The target is small ribosomal subunit protein uS17 from Candidatus Levybacteria, possibly a single domain of it.

Target sequence: MDRREFWKMKKIFEGTVTSVKMQKTVVIEIVRKSPHPLYGKLLRRSKKVKADTGDLQLNVGDKVKILETRPISKEKHFRVIEVIK

Starting antibody Fv, with each chain numbered sequentially: VH: EVQLQESGPSLVKPSQTLSLTCSVTGDSVTSGYWSWIRKFPGNKLEYMGYIHNERNIAYHPSLKSRISITRDTSKNQYYLQLNSVTTEDTATYYCASDSKGVWGAGTTVTVSS VL: DIVLTQSPATLSVTPGDSVSLSCRASQSVDELLHWYQQKSHESPRLLIKYADNLESGIPSRFSGSGSGTDFTLSINSVETEDFGMYFCQQNWRNPYTFGGGTKLEIK

Structure prediction before any mutation:
Amino acid sequence: MDRREFWKMKKIFEGTVTSVKMQKTVVIEIVRKSPHPLYGKLLRRSKKVKADTGDLQLNVGDKVKILETRPISKEKHFRVIEVIK
Amino acid sequence: EVQLQESGPSLVKPSQTLSLTCSVTGDSVTSGYWSWIRKFPGNKLEYMGYIHNERNIAYHPSLKSRISITRDTSKNQYYLQLNSVTTEDTATYYCASDSKGVWGAGTTVTVSS
Amino acid sequence: DIVLTQSPATLSVTPGDSVSLSCRASQSVDELLHWYQQKSHESPRLLIKYADNLESGIPSRFSGSGSGTDFTLSINSVETEDFGMYFCQQNWRNPYTFGGGTKLEIK
């Protein structure tokens, strides 16, 4: 990773919409897989984040790109930037 | 490599409907965001709207009553329809892939009696 | 509507100079601010996405910075091919809007 990119790194993630119950806010599941240090099998880890929807219409199950932003609220640090087809 | 090309009339009379076609190669209109943007005389740019799919379309609020953006996935094309045009709609019209940041060459449309 | 105000309107420089172009938003657009270049008789070309992400194929002399309301496009050591118009664009809120542009011209 370039030093400039690391210092100003823009955190764009891919995830899946798991909840659309809130106005202008969706819950996105981000999944990461990494090798288990002892057994070599992939370990699945996930994190759920709240993201601002902007003007996008979203459904549960949609795959999306989200951008880490300044906090929009105490728990909301992301904005959905596109729906991945 | 994605490429976009606008086509349609260069002259439209006031009160008529402006219809433009964007032909896309190198990518599928079924994925991503596909927009129409116009540049007025004097170099002012206006983002008119986009289509992602039939349930995910956005329009500039000032155009919402007279604009339609649609697509035909079998032809890999998407379209602009602007109703009830006036001389103020005279502009160069561009289609663009917002996802790729690639624009067409633009087509100049004059609205005149 | 979010108004993007670009300054200066015209910037006259000699090749080899380093320059900074300003874009100011009337309200926060966070980091959803993008920079385009348009040369005479060409379509716009994306340079920078999300304030500071250099687009693939764009020379490293271009860089972007800023967040919220104040944004800067920097060109380190301007080359003759860099002369033309530069626009900022936001997609934080509909209607998405463009700045009025900065013309970069040879002195």

All structures and binding effects here are computed, and it would take experiments to confirm them.

## Light-chain Y50M

Problem: What does light-chain Y50M, in CDR-L2, do to the starting design?

Solution: The mutant is predicted to bind more weakly. Y50 rests against the target's I12, L67 and I81, while with methionine the complex cannot be modelled reliably. A broad ring probably covers this hydrophobic patch better than a slim, flexible chain. The starting design remains the running best.

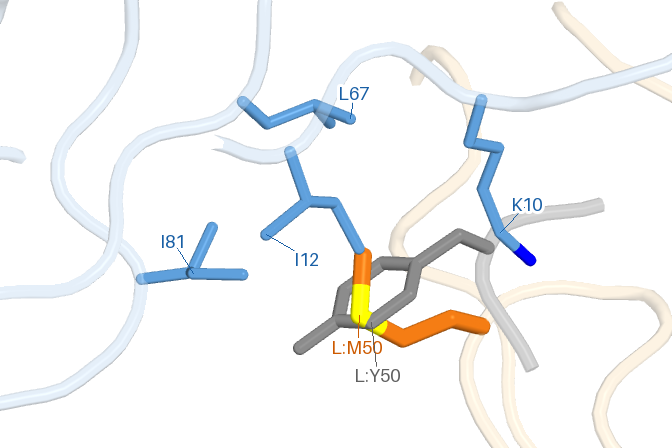
Light-chain Y50M, with the old side chain gray, the new one orange, and target K10, I12, L67 and I81 blue. Dashes in these pictures mark polar contacts in a single prediction; the text follows the consensus of the predictions, so the two can differ.

## Light-chain E31D

Problem: How does light-chain E31D, which shortens an acidic CDR-L1 side chain, fare?

Solution: Predicted affinity is lower, and the change is dropped. E31 only grazes target E68, and the mutant has no dependable docked position. So slight a contact does not explain the loss.

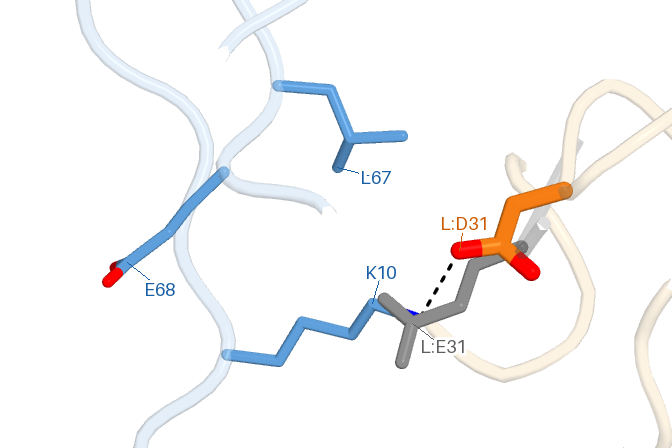
Light-chain E31D near target K10, L67 and E68.

## Light-chain Y50K

Problem: What happens when light-chain Y50K puts a positive charge in CDR-L2?

Solution: This mutant is predicted to bind more weakly than the running best. Tyrosine's contacts with target I12, L67 and I81 give way to an uncertain pose. Like methionine, lysine lacks a flat ring, and its charge is probably unwelcome on a greasy surface. Y50 stays.

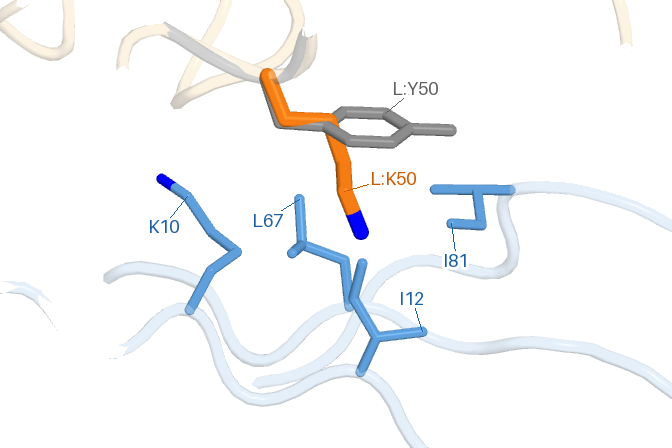
Light-chain Y50K, laid onto the earlier design's pose, with target K10, I12, L67 and I81.

## Light-chain L32M

Problem: What comes of light-chain L32M, a swap of hydrophobic residues in CDR-L1?

Solution: Weaker binding is predicted, so leucine is kept. L32 leans on target R79, whose long stem offers nonpolar surface. The methionine version cannot be placed with confidence, suggesting that leucine's branched shape matters as well as its hydrophobicity.

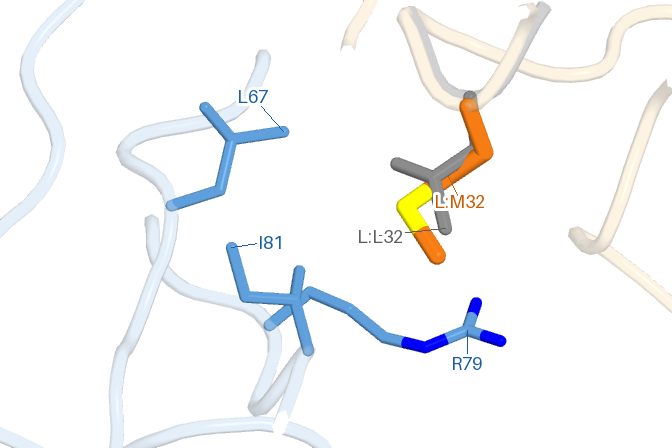
Light-chain L32M beside target L67, R79 and I81.

## Light-chain R93E

Problem: How does reversing a CDR-L3 charge with light-chain R93E affect the design?

Solution: The predicted affinity falls. R93 lies close to the target's similarly charged R79, so glutamate might seem a natural partner, yet no trustworthy pose emerges. The target's acidic D52 and D55 are also nearby and may favor a positive residue. R93 is retained.

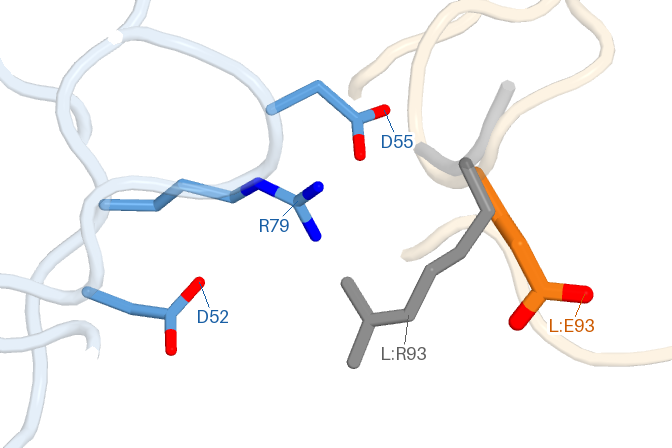
Light-chain R93E with target D52, D55 and R79.

## Heavy-chain W34R

Problem: What is the effect of heavy-chain W34R, in CDR-H1?

Solution: The mutant is predicted to bind far more tightly and becomes the running best. Neither tryptophan nor arginine touches the target steadily here, but other contacts rearrange. Heavy-chain Y33 leaves target L56 and gains a backbone hydrogen bond to E82, while heavy-chain H52 settles against both L56 and E82. The benefit appears indirect, perhaps arising from how the heavy-chain loops sit.

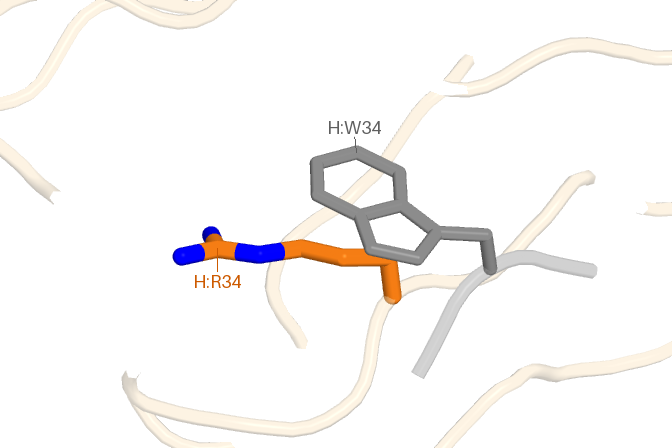
Heavy-chain W34R, with no target residue close enough to draw.

## Light-chain N91S

Problem: With W34R in place, what does light-chain N91S do in CDR-L3?

Solution: Predicted affinity is higher, and the change is carried forward. Both side chains merely brush target R79, and the backbone hydrogen bond from this position to R79 persists. The contacts leave the gain unexplained, although a smaller residue may fit the loop more easily.

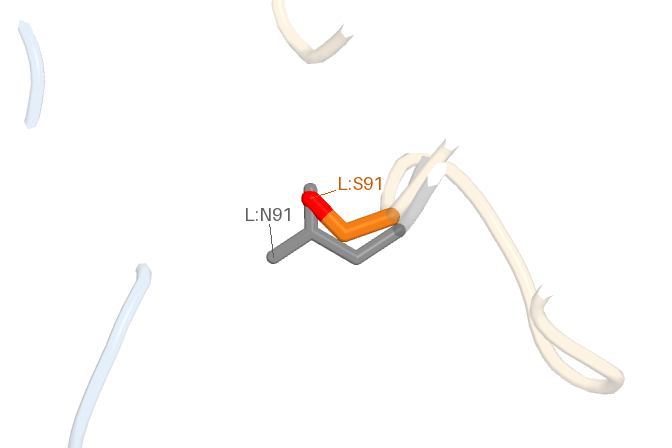
Light-chain N91S, with no target residue within drawing range.

## Light-chain D30S

Problem: What follows when light-chain D30S removes a negative charge from CDR-L1?

Solution: Tighter binding is predicted, so D30S joins the running best. D30 sits against target T69, which serine hardly reaches. However, light-chain E31 now hydrogen-bonds to the backbone of target R70, and light-chain S67, in the framework, meets R70 too. Heavy-chain Y33 loses its hold on target E82, and heavy-chain G32 takes over the backbone hydrogen bond. A small, neutral residue may let its neighbors approach the T69–R70 loop.

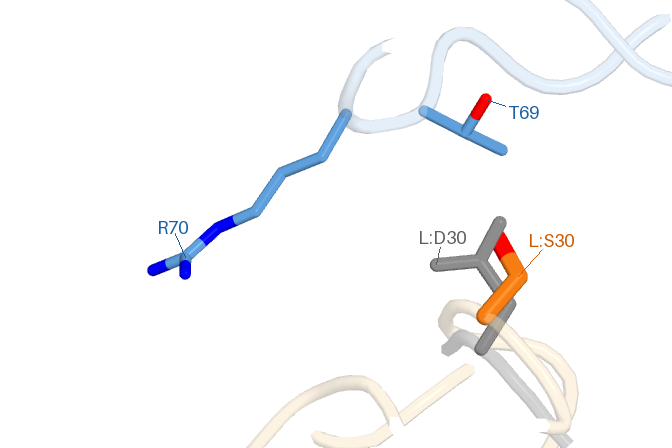
Light-chain D30S next to target T69 and R70.

## Light-chain N53Y

Problem: How does light-chain N53Y, which adds a ring to CDR-L2, compare?

Solution: Predicted affinity is about the same. N53 skims target I12, and tyrosine finds no lasting contact. Neither seems to contribute much, and the running best keeps asparagine.

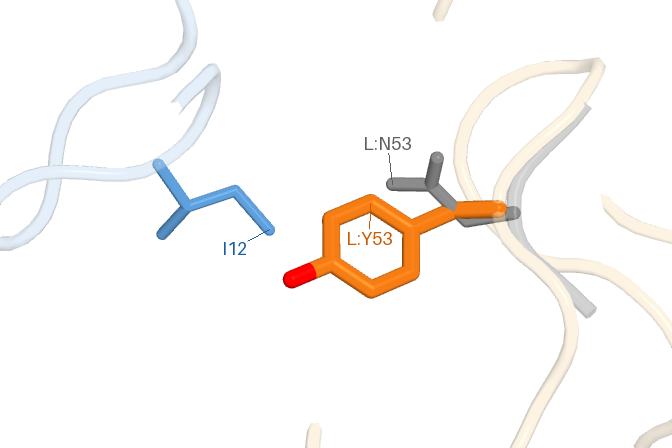
Light-chain N53Y near target I12.

## Heavy-chain H52Y

Problem: What does heavy-chain H52Y, an exchange of rings in CDR-H2, bring?

Solution: This mutant is predicted to bind more weakly and is set aside. H52 nestles against target L56 and E82 and hydrogen-bonds to the backbone of V83. Tyrosine touches all three but lacks that bond. Heavy-chain G32 also loses its bond to target E82, and light-chain S67 parts from target R70. The larger ring may push the binder out of its preferred seating.

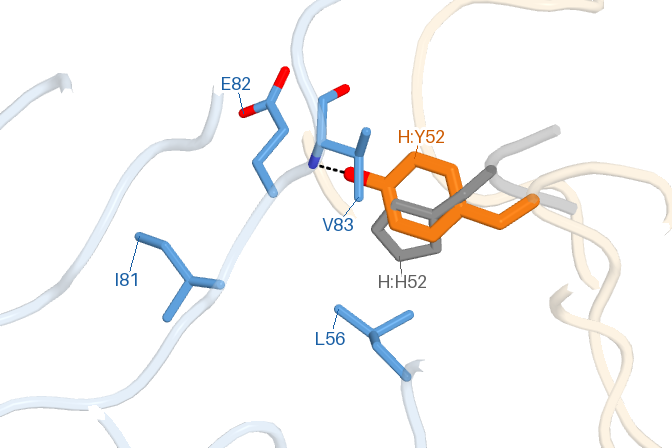
Heavy-chain H52Y among target L56, I81, E82 and V83.

## Light-chain W92E

Problem: What results from trading a CDR-L3 ring for an acid with light-chain W92E?

Solution: Predicted affinity is lower, so tryptophan stays. W92 lies against target I72 and R79, and its backbone hydrogen-bonds to R79. Glutamate keeps that bond and adds a salt bridge to R79, but gives up the packing. Light-chain S91 loses its own backbone bond to R79, while at target E82, heavy-chain Y33 and S99 form contacts as G32 lets go. The new polar contacts apparently cannot make up for the ring's broad surface and the lost bonds.

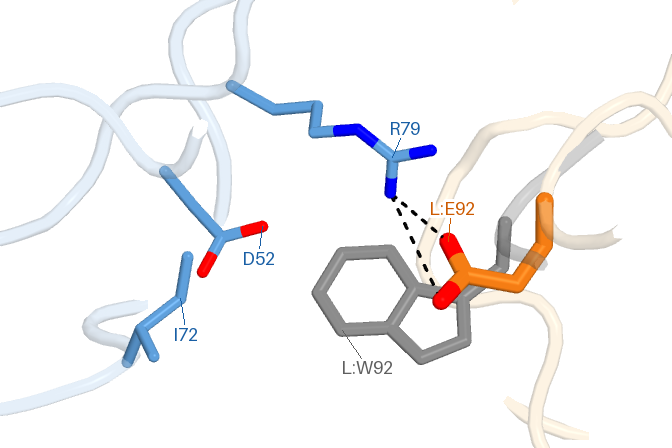
Light-chain W92E with target D52, I72 and R79.

## Heavy-chain Y33W

Problem: What does enlarging a CDR-H1 ring with heavy-chain Y33W do?

Solution: The mutant is predicted to bind about as tightly as the running best. Y33 only just reaches target I81, whereas tryptophan presses against E82. Meanwhile light-chain S67 loses touch with target R70, so gain and loss may cancel. The change is not adopted.

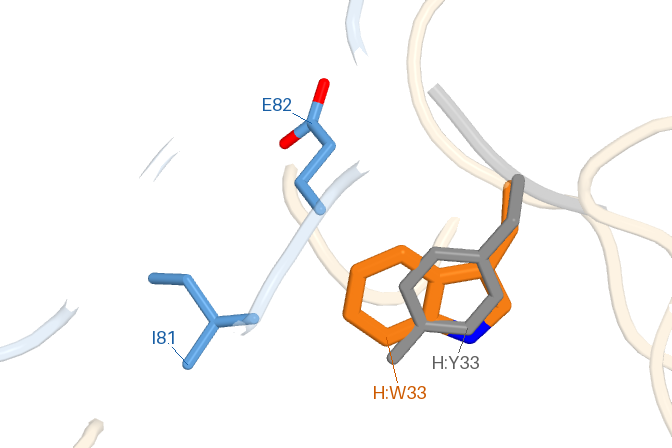
Heavy-chain Y33W beside target I81 and E82.

## Light-chain L54F

Problem: How does the design respond to light-chain L54F, in CDR-L2?

Solution: Predicted affinity hardly moves, and leucine is kept. L54 has no regular partner on the target, while phenylalanine reaches E5 near the target's N-terminus. A nonpolar ring against a charged residue at the margin of the site probably offers little.

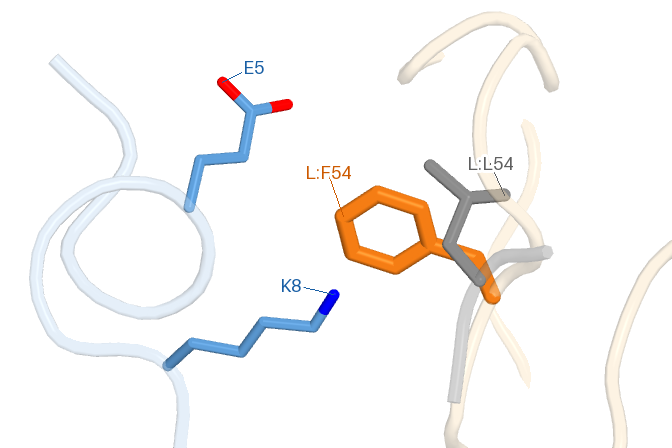
Light-chain L54F with target E5 and K8.

## Light-chain L54W

Problem: What about a larger ring at the same position, light-chain L54W?

Solution: Predicted binding is essentially unchanged. Where leucine makes no steady contact, tryptophan just glances off target K8. This position seems too peripheral for extra bulk to matter, and the running best stands.

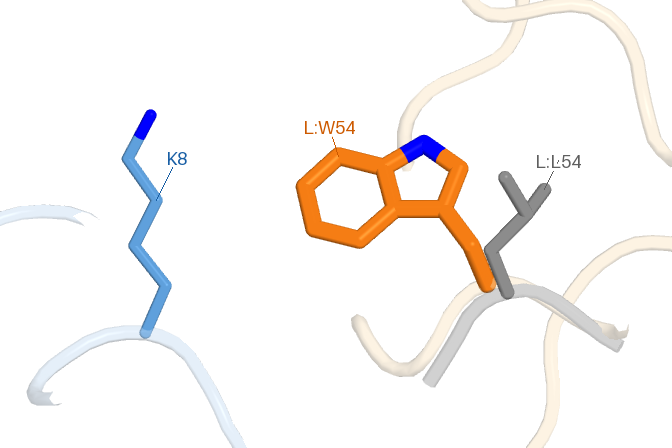
Light-chain L54W near target K8.

## Heavy-chain H52M

Problem: How does a flexible CDR-H2 side chain, introduced by heavy-chain H52M, perform?

Solution: Its predicted affinity is similar to that of the running best, which keeps histidine. Methionine touches target L56, E82 and V83 without histidine's hydrogen bond to the V83 backbone. Tyrosine lacks that bond too, so its absence alone is unlikely to explain the H52Y result. Methionine may simply adapt to the space better, leaving the other contacts intact.

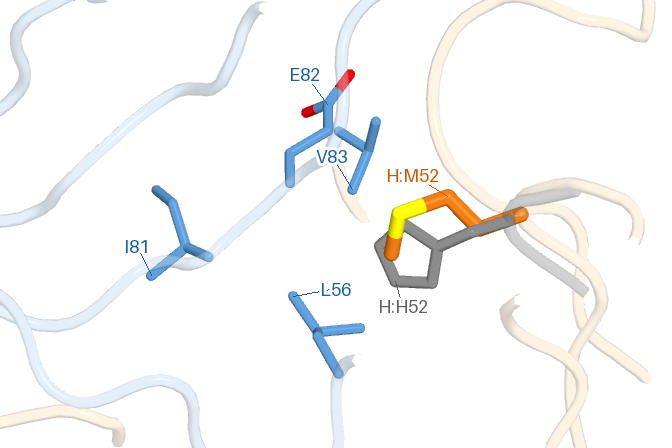
Heavy-chain H52M among target L56, I81, E82 and V83.

## Light-chain L32Q

Problem: What happens when light-chain L32Q places a polar amide in CDR-L1?

Solution: The mutant is predicted to bind far more weakly and is discarded. In the running best, L32 fits against target L67 and R79, but with glutamine no reliable binding arrangement is found. Together with L32M, this suggests that the spot prefers a branched, nonpolar side chain.

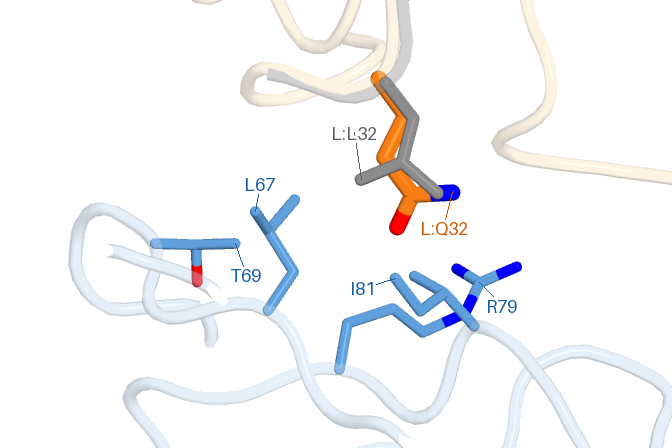
Light-chain L32Q, laid onto the earlier design's pose, with target L67, T69, R79 and I81.

## Light-chain E31V

Problem: What is the effect of making a CDR-L1 residue small and hydrophobic with light-chain E31V?

Solution: Predicted affinity is much lower, and glutamate stays. E31 lies along target T69 and R70 and hydrogen-bonds to the R70 backbone. Valine's side chain cannot form that bond, and it meets target I12 instead as the pose shifts. Heavy-chain G32 loses its bond to target E82, and heavy-chain H52 leaves L56 and E82. New contacts, from heavy-chain Y33 and H52 to target V83 and from light-chain L32 to target I81, do not appear to compensate. Since aspartate also fares worse in the starting design, glutamate's reach may matter along with its polarity.

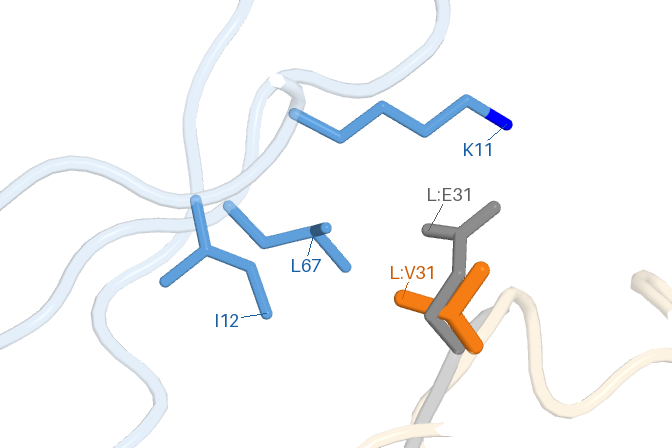
Light-chain E31V, with the old binder laid onto the new pose, beside target K11, I12 and L67.

## The overall best

The best design combines heavy-chain W34R with light-chain N91S and D30S. It is predicted to bind far more tightly than the starting design, and its interface is modelled with confidence.

Final sequence: VH: EVQLQESGPSLVKPSQTLSLTCSVTGDSVTSGYRSWIRKFPGNKLEYMGYIHNERNIAYHPSLKSRISITRDTSKNQYYLQLNSVTTEDTATYYCASDSKGVWGAGTTVTVSS VL: DIVLTQSPATLSVTPGDSVSLSCRASQSVSELLHWYQQKSHESPRLLIKYADNLESGIPSRFSGSGSGTDFTLSINSVETEDFGMYFCQQSWRNPYTFGGGTKLEIK

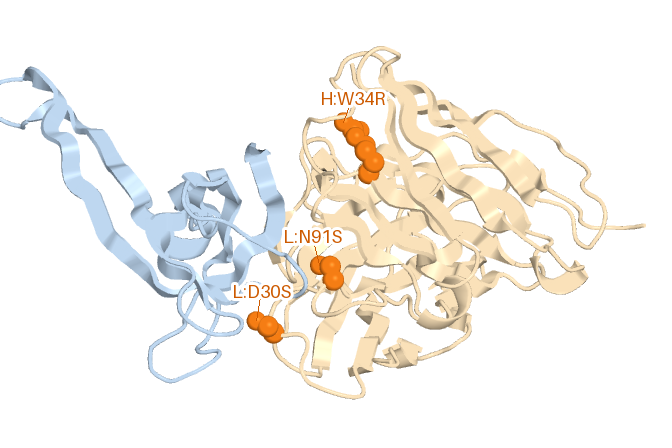
The final complex, with the target pale blue, the binder pale orange, and side chains that differ from the start as orange spheres.

## What this target wants

The predictions favor keeping the light-chain's nonpolar core of contacts: the ring of Y50 over target I12, L67 and I81, branched L32 against L67 and R79, and broad W92 against I72 and R79. They also favor long, polar light-chain E31 at the target's T69–R70 loop, and positive light-chain R93, which forms a salt bridge with target D52 despite being near R79. At heavy-chain position 52, histidine or methionine suits the surface formed by target L56, E82 and V83.

Polar links complete the modelled interface. The backbones of light-chain S91 and W92 bond to target R79, that of light-chain N94 to target D55, and that of heavy-chain G32 to target E82. Heavy-chain R55 and N56 bond to the backbone of target Q57. Salt bridges join heavy-chain R55 to target D62 and light-chain D52 to target K11. Changes at light-chain N94 and D52 and at heavy-chain G32, R55 and N56 are untested.

The predicted gains come from residues that themselves touch the target little or not at all: arginine at heavy-chain 34 and serine at light-chain 30 and 91. Larger rings at light-chain 53 and 54 or heavy-chain 33 offer no clear benefit. The predictions advise against flexible or polar replacements for light-chain Y50 and L32, shortening light-chain E31, placing tyrosine at heavy-chain 52, and putting glutamate at light-chain 92 or 93, however inviting the charge of target R79 looks.